Q: The target is pig ribonuclease K3, with this sequence: IPKNLTRAQWFTIQHIQPSPLQCNKAMNSVNNYTWHCKPQNTFLHDSFQDVATACNLPNITCKNGQNNCHQSAKPVSLTQCSFTGGNYPNCRYKDAAQYKFFIVACDPPQKGDPPYPFVPVHLDKII

The starting design is a nanobody: DVQLVESGGGLVQPGGSLRLSCAASGFTFSDYDMGWFRQAPGKEREFIGAIDLSDGKTYYAISERGRFTISRDNSKNTLYLQMNSLRPEDTAVYYCAAWKIRIDSSYTNRLIMYWGQGTLVTVSS

Structure prediction before any mutation:
Amino acid sequence: IPKNLTRAQWFTIQHIQPSPLQCNKAMNSVNNYTWHCKPQNTFLHDSFQDVATACNLPNITCKNGQNNCHQSAKPVSLTQCSFTGGNYPNCRYKDAAQYKFFIVACDPPQKGDPPYPFVPVHLDKII
Amino acid sequence: DVQLVESGGGLVQPGGSLRLSCAASGFTFSDYDMGWFRQAPGKEREFIGAIDLSDGKTYYAISERGRFTISRDNSKNTLYLQMNSLRPEDTAVYYCAAWKIRIDSSYTNRLIMYWGQGTLVTVSS
């Protein structure tokens, strides 16, 4: 459970990785906040700024029924990390590189977020 | 320059107690999480527990509940590990660590993590 982070900051830690890293290294930042090995996680290989532009696109329905989701205009390079074994801090993952659209939920910024009208706060799915 | 220096390791008999210290310097103590890890010969490094230095809350790995207590002295920038009811399987090098995640102006995260050099604890009769 993240401490003193905005939802957009936690989204950034979990999902924004402009320069790809191996999952075993990349997941350290995520797992060091929760002190356990997260079972699955997706890193988008784009800047936060580029991902946030999706928030300006038309609303679509999220998995949970809310209507604040937005699909990216184009596919992006991404990596899905799947837990294969170990105990924190020695978490091991399988990397799966893909090229897919993402869907993010966006909310107004909190204090400390970039001054955009909306910022990504949740990765809903990839397609 | 961040430094973490563990002390207090040594030889102890089964059932005994030992208190480890980790003297920290080179950073603002309240900006970091800190914790204790250990590594027995031939095994992976194992998480023991952590403390959020901003509020003093402690968290322990499930396997270590009840015997080990993490505490701090902010005036001395020192973290402690009190170990009770020690067993031979507790023999390991014990490490202190400090970490935080920084989000830079380009909104990219960066893990900052420091390790101490370790202090050996041997539990044997």

How does it sit on the target?

A: Structures and effects on binding are all computational calls, drawn from how a model judges the interface and not from measurement. Numbering runs sequentially along each chain, without an antibody scheme.

The binder's CDR3 lies against helices bearing target Q9, I13, N32 and Y33. Binder D33, F47, A50, Y59 and W99 surround target W35, while framework residues F37, E44, R45 and F47 meet the target stretch from Y88 to R92. Binder D33 and D52 reach target K3.

Q: What does I103Y do? In CDR3, I103 rests against target Q9 and I13.

A: It is predicted to destabilize the complex severely. No reliable pose emerges, so there are no new contacts to read. A tyrosine may be too bulky for this spot on the helix.

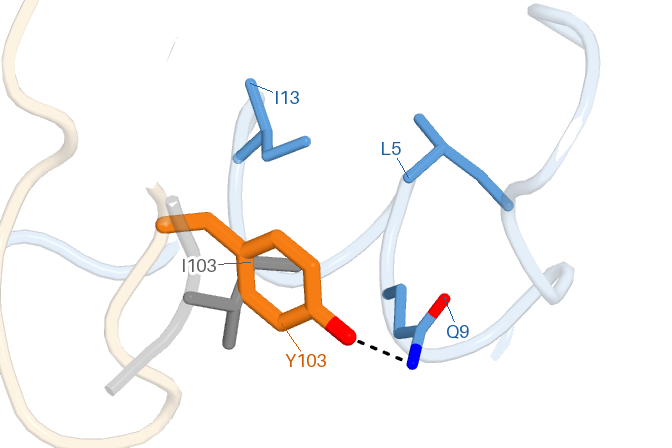
I103Y is shown with target L5, Q9 and I13, the old side chain in gray, the new one in orange and target residues in blue. In every panel, a dashed line is a polar contact in that particular model; the description keeps to bonds found in a majority of the models.

Q: And D33K? This CDR1 aspartate forms a salt bridge with target K3 and touches target W35.

A: Strong destabilization is predicted, and the binder cannot be placed with confidence. The swap puts a positive charge near a target lysine, probably turning attraction into repulsion.

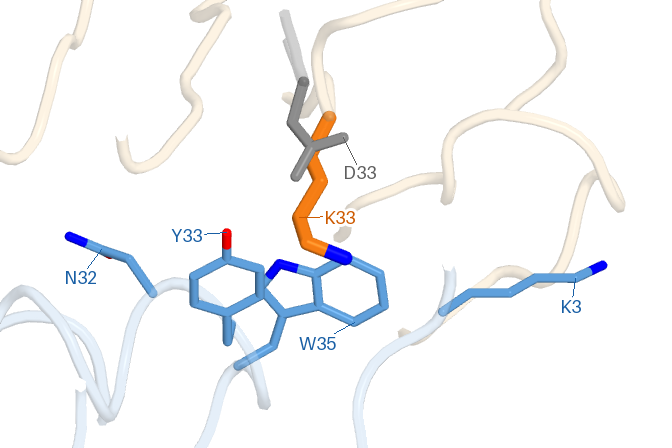
D33K is shown with target K3, N32, Y33 and W35.

Q: N109 in CDR3 touches target I13 and hydrogen-bonds to target S29. How does N109W fare?

A: This variant is also predicted to destabilize the complex greatly, leaving the pose uncertain. There may be no room for so large a ring.

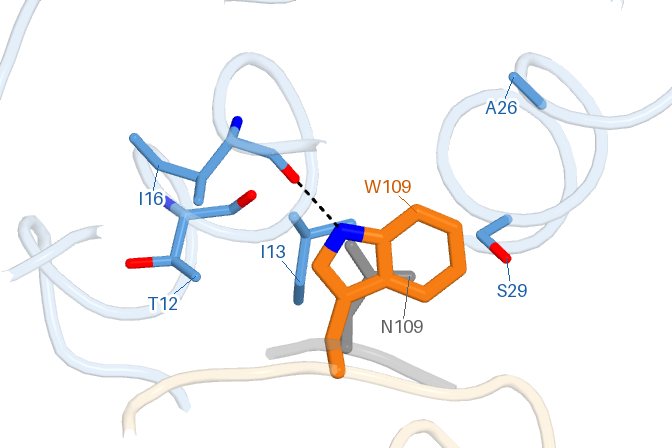
N109W is shown with target T12, I13, I16, A26 and S29.

Q: What about Y59F, where the CDR2 tyrosine leans on target W35?

A: Predicted stability is essentially unchanged, so the start remains the working design. F59 still meets target W35, suggesting that the hydroxyl matters little. Elsewhere, binder Y107 loses its hydrogen bond to target D113.

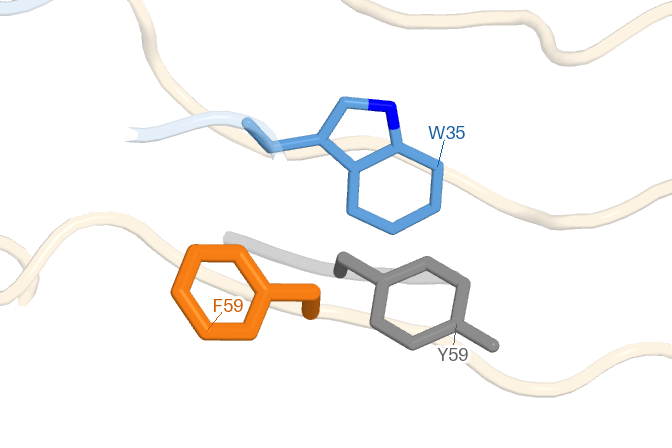
Y59F is shown beside target W35.

Q: Besides that bond, Y107 in CDR3 contacts target Q9, T12, F48 and P114. What happens with Y107G?

A: The swap is predicted to destabilize the complex sharply, and it yields no trustworthy pose. Glycine removes the whole aromatic side chain and may also loosen the loop.

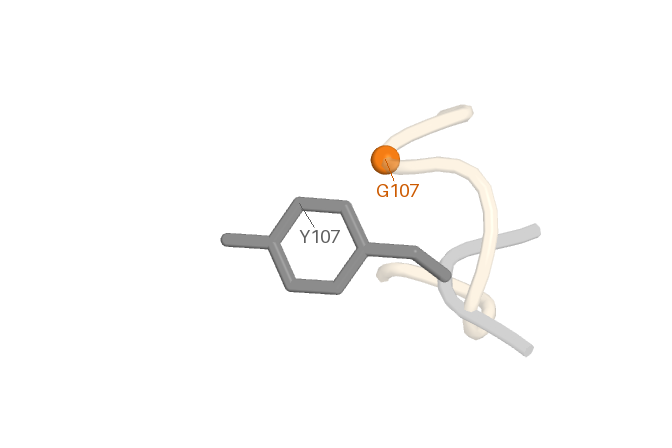
Y107G is shown with the earlier binder overlaid on the new pose.

Q: W99, also in CDR3, lies against target N32 and W35 and hydrogen-bonds to the N32 backbone. What does W99K do?

A: It is predicted to stabilize the complex greatly, and this variant becomes the working design. K99 still touches target W35, but bonds to the backbone of target Y33, and the pose shifts. In the framework, F37 gains contact with target W35, E46 hydrogen-bonds to target N87, and F47 pairs backbone to backbone with target Y88. Binder D33 and Y59 leave target W35, and binder E44 loses its salt bridge to target R92.

A slimmer side chain plausibly lets target W35 settle against the framework, while the lysine's amine suits a backbone carbonyl.

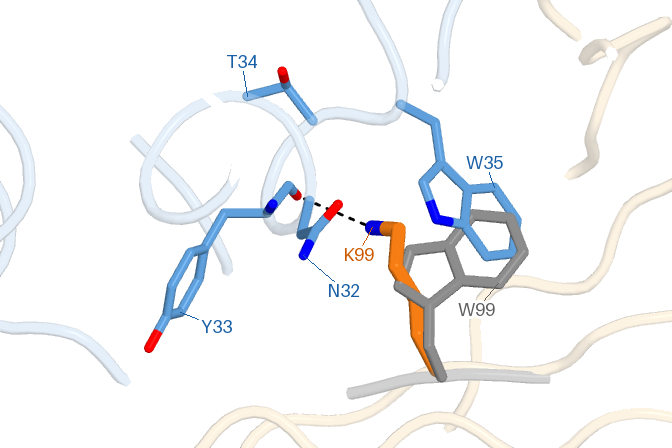
W99K is shown with target N32, Y33, T34 and W35, the earlier binder overlaid on the new pose.

Q: In this pose, D52 in CDR2 forms a salt bridge with target K3. What of D52E?

A: The prediction is about level, so D52 stays. E52 holds no consistent target contact, and binder D33 also loses its bridge to target K3. Gains elsewhere may compensate: binder L53 touches that lysine, and binder E44 pairs with target R92 again.

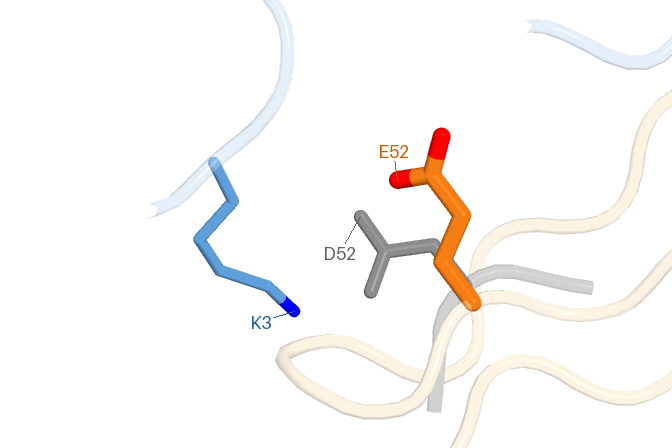
D52E is shown with target K3.

Q: Its neighbour L53 has no lasting target contact in the working design. How does L53W come out?

A: A slight stabilization is predicted, and the swap joins W99K in the working design. W53 only grazes target K3 and N4, so the benefit may be indirect. Target K3 trades its bridge with binder D33 for one with binder D55 and a hydrogen bond to binder S54. Binder E44 also regains target R92, while binder M113 leaves target W35.

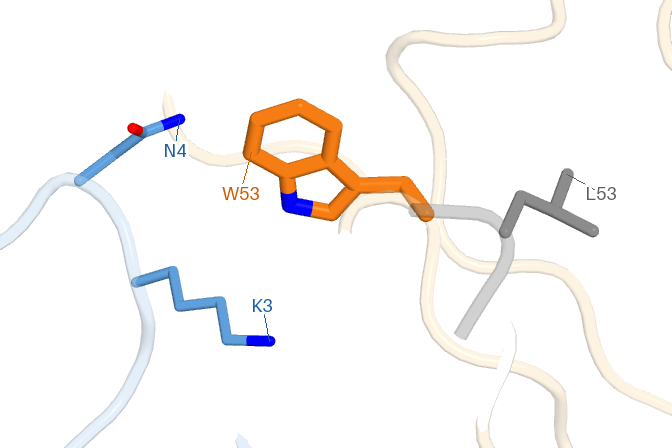
L53W is shown with target K3 and N4.

Q: G35 in CDR1 just brushes the target's W35. What does G35E do there?

A: It is predicted to destabilize the complex heavily, so glycine stays. E35 hydrogen-bonds to target W35, but the pose moves, and binder F37 loses its packing against target W35 and Y88. A charged side chain probably crowds this aromatic cluster, costing more than the bond repays.

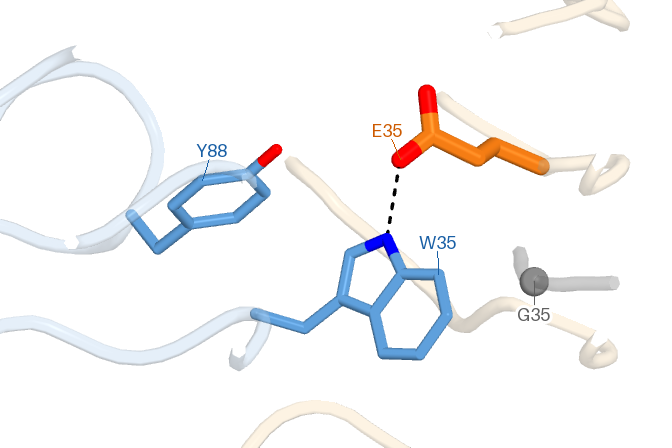
G35E is shown with target W35 and Y88.

Q: Binder N109 now sits against target L5 and I13. What about N109P?

A: Proline is predicted to stabilize the complex slightly and is carried forward with L53W/W99K. P109 keeps those contacts and adds target Q9, although binder Y107 slips off target D113 and P114. A compact, nonpolar ring seems to fit where tryptophan's bulk does not, and it may steady CDR3.

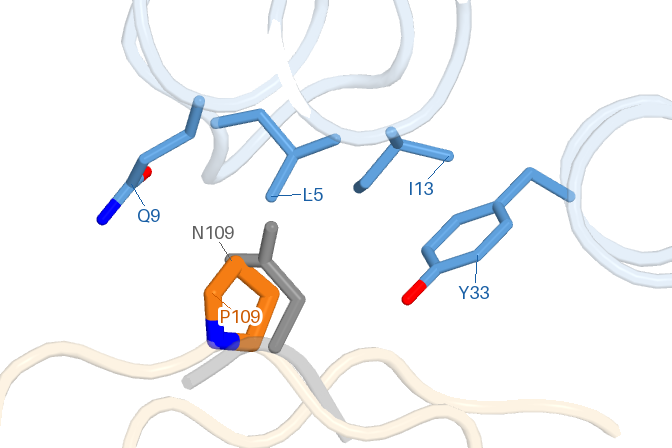
N109P is shown with target L5, Q9, I13 and Y33.

Q: Binder D52 still pairs with target K3. What is the effect of D52Y?

A: The complex is predicted to be destabilized, so the swap is dropped. Y52 finds no steady partner, and binder S54 and D55 lose their polar bonds to target K3. The bridge from binder E44 to target R92 goes too. Since glutamate is tolerated here, the likely problem is lost negative charge, aromatic bulk, or both.

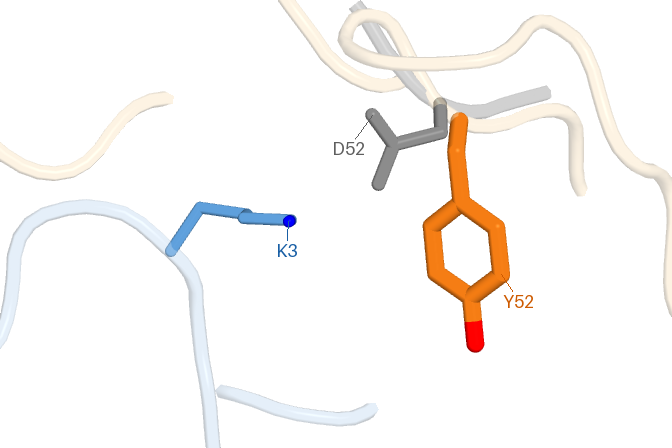
D52Y is shown with target K3.

Q: And M113Q? That CDR3 methionine rests on target N32.

A: It is predicted to destabilize the complex, and M113 stays. Q113 hydrogen-bonds to target W35, and the backbone of binder L111 gains a bond to target Y33, so the contacts do not explain the decline. Perhaps stripping water from the polar amide is costly here.

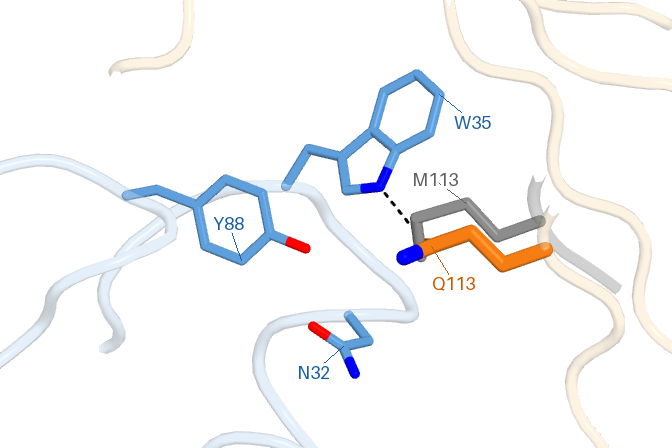
M113Q is shown with target N32, W35 and Y88.

Q: Binder K99 bonds to the backbone of target Y33 and touches target W35. What does K99W do in the present working design?

A: A large destabilization is predicted, so lysine is kept. W99 touches target W35 and bonds to the backbone of target N32 again, and the pose shifts. Binder F37 loses target W35, binder F47 loses its backbone bond with target Y88, and binder E44 loses its bridge to target R92. This supports the idea that position 99 governs how the framework seats.

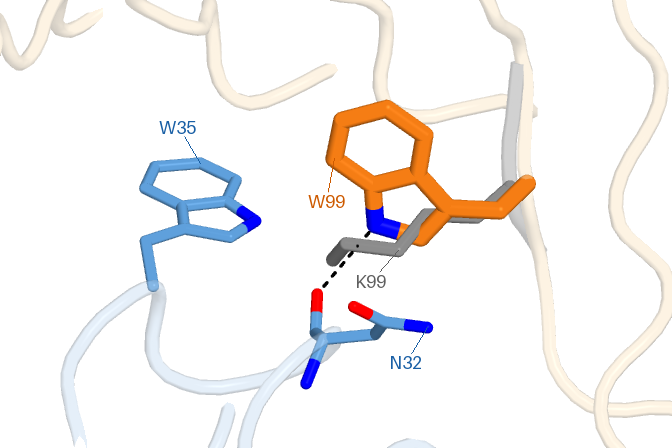
K99W is shown with target N32 and W35, the earlier binder overlaid on the new pose.

Q: S54 in CDR2 hydrogen-bonds to target K3. How does S54E compare?

A: It is predicted to leave stability about where it is, and S54 stays. E54 forms a salt bridge with target K3, and binder M113 picks up target W35. With binder D52 and D55 already beside that lysine, another acid may add little.

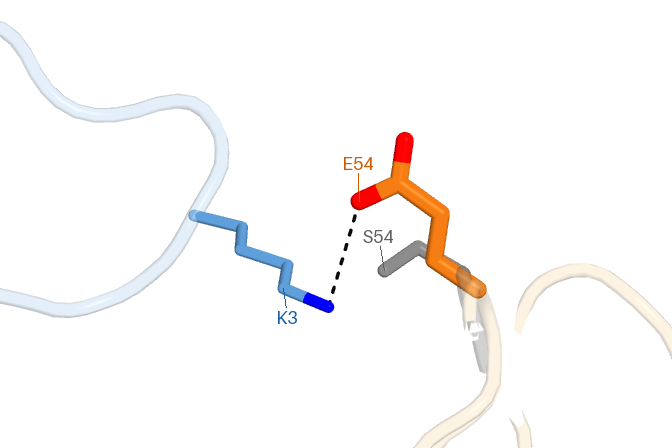
S54E is shown with target K3.

Q: Which design comes out best overall?

A: L53W/W99K/N109P, which has a confidently modelled interface and is predicted to form a far more stable complex than the start. Its sequence is: DVQLVESGGGLVQPGGSLRLSCAASGFTFSDYDMGWFRQAPGKEREFIGAIDWSDGKTYYAISERGRFTISRDNSKNTLYLQMNSLRPEDTAVYYCAAKKIRIDSSYTPRLIMYWGQGTLVTVSS

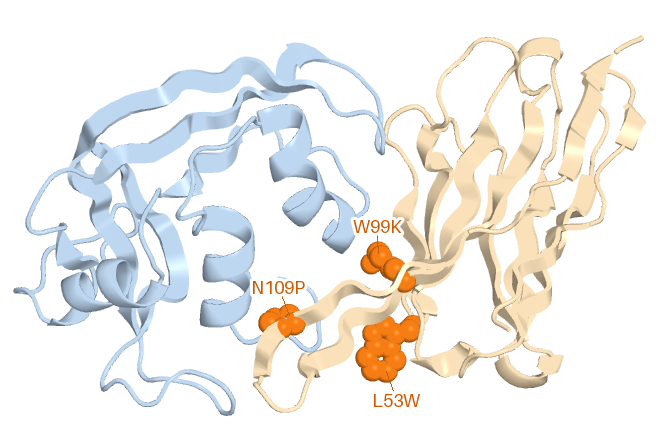
The whole final complex is shown with the target in pale blue, the binder in pale orange and side chains that differ from the start as orange spheres.

Q: So what does this target want from a binder?

A: The predictions favor a snug seat for target W35, lined by binder F37, F47, A50, A97 and K99. Lysine in place of tryptophan at 99 gives the largest gain, and glycine at binder position 35 appears to leave needed room. The same phenylalanines meet target Y88, while binder E44 pairs with target R92 and binder R45 makes a backbone hydrogen bond to target N90.

Across target L5, Q9, I13, N32 and Y33, they favor nonpolar CDR3 side chains: I101, P109, L111 and M113. Around target K3, they favor an acidic and polar CDR2 patch of D52, S54 and D55, with a small benefit from W53.

On the binder, they disfavor large aromatics at 52, 99 and 109, glutamate at 35 and glutamine at 113. Judged on the starting design, D33K, I103Y and Y107G are also best avoided. A new hydrogen bond or salt bridge does not by itself bring a predicted gain, so each swap needs weighing by what happens to the whole interface.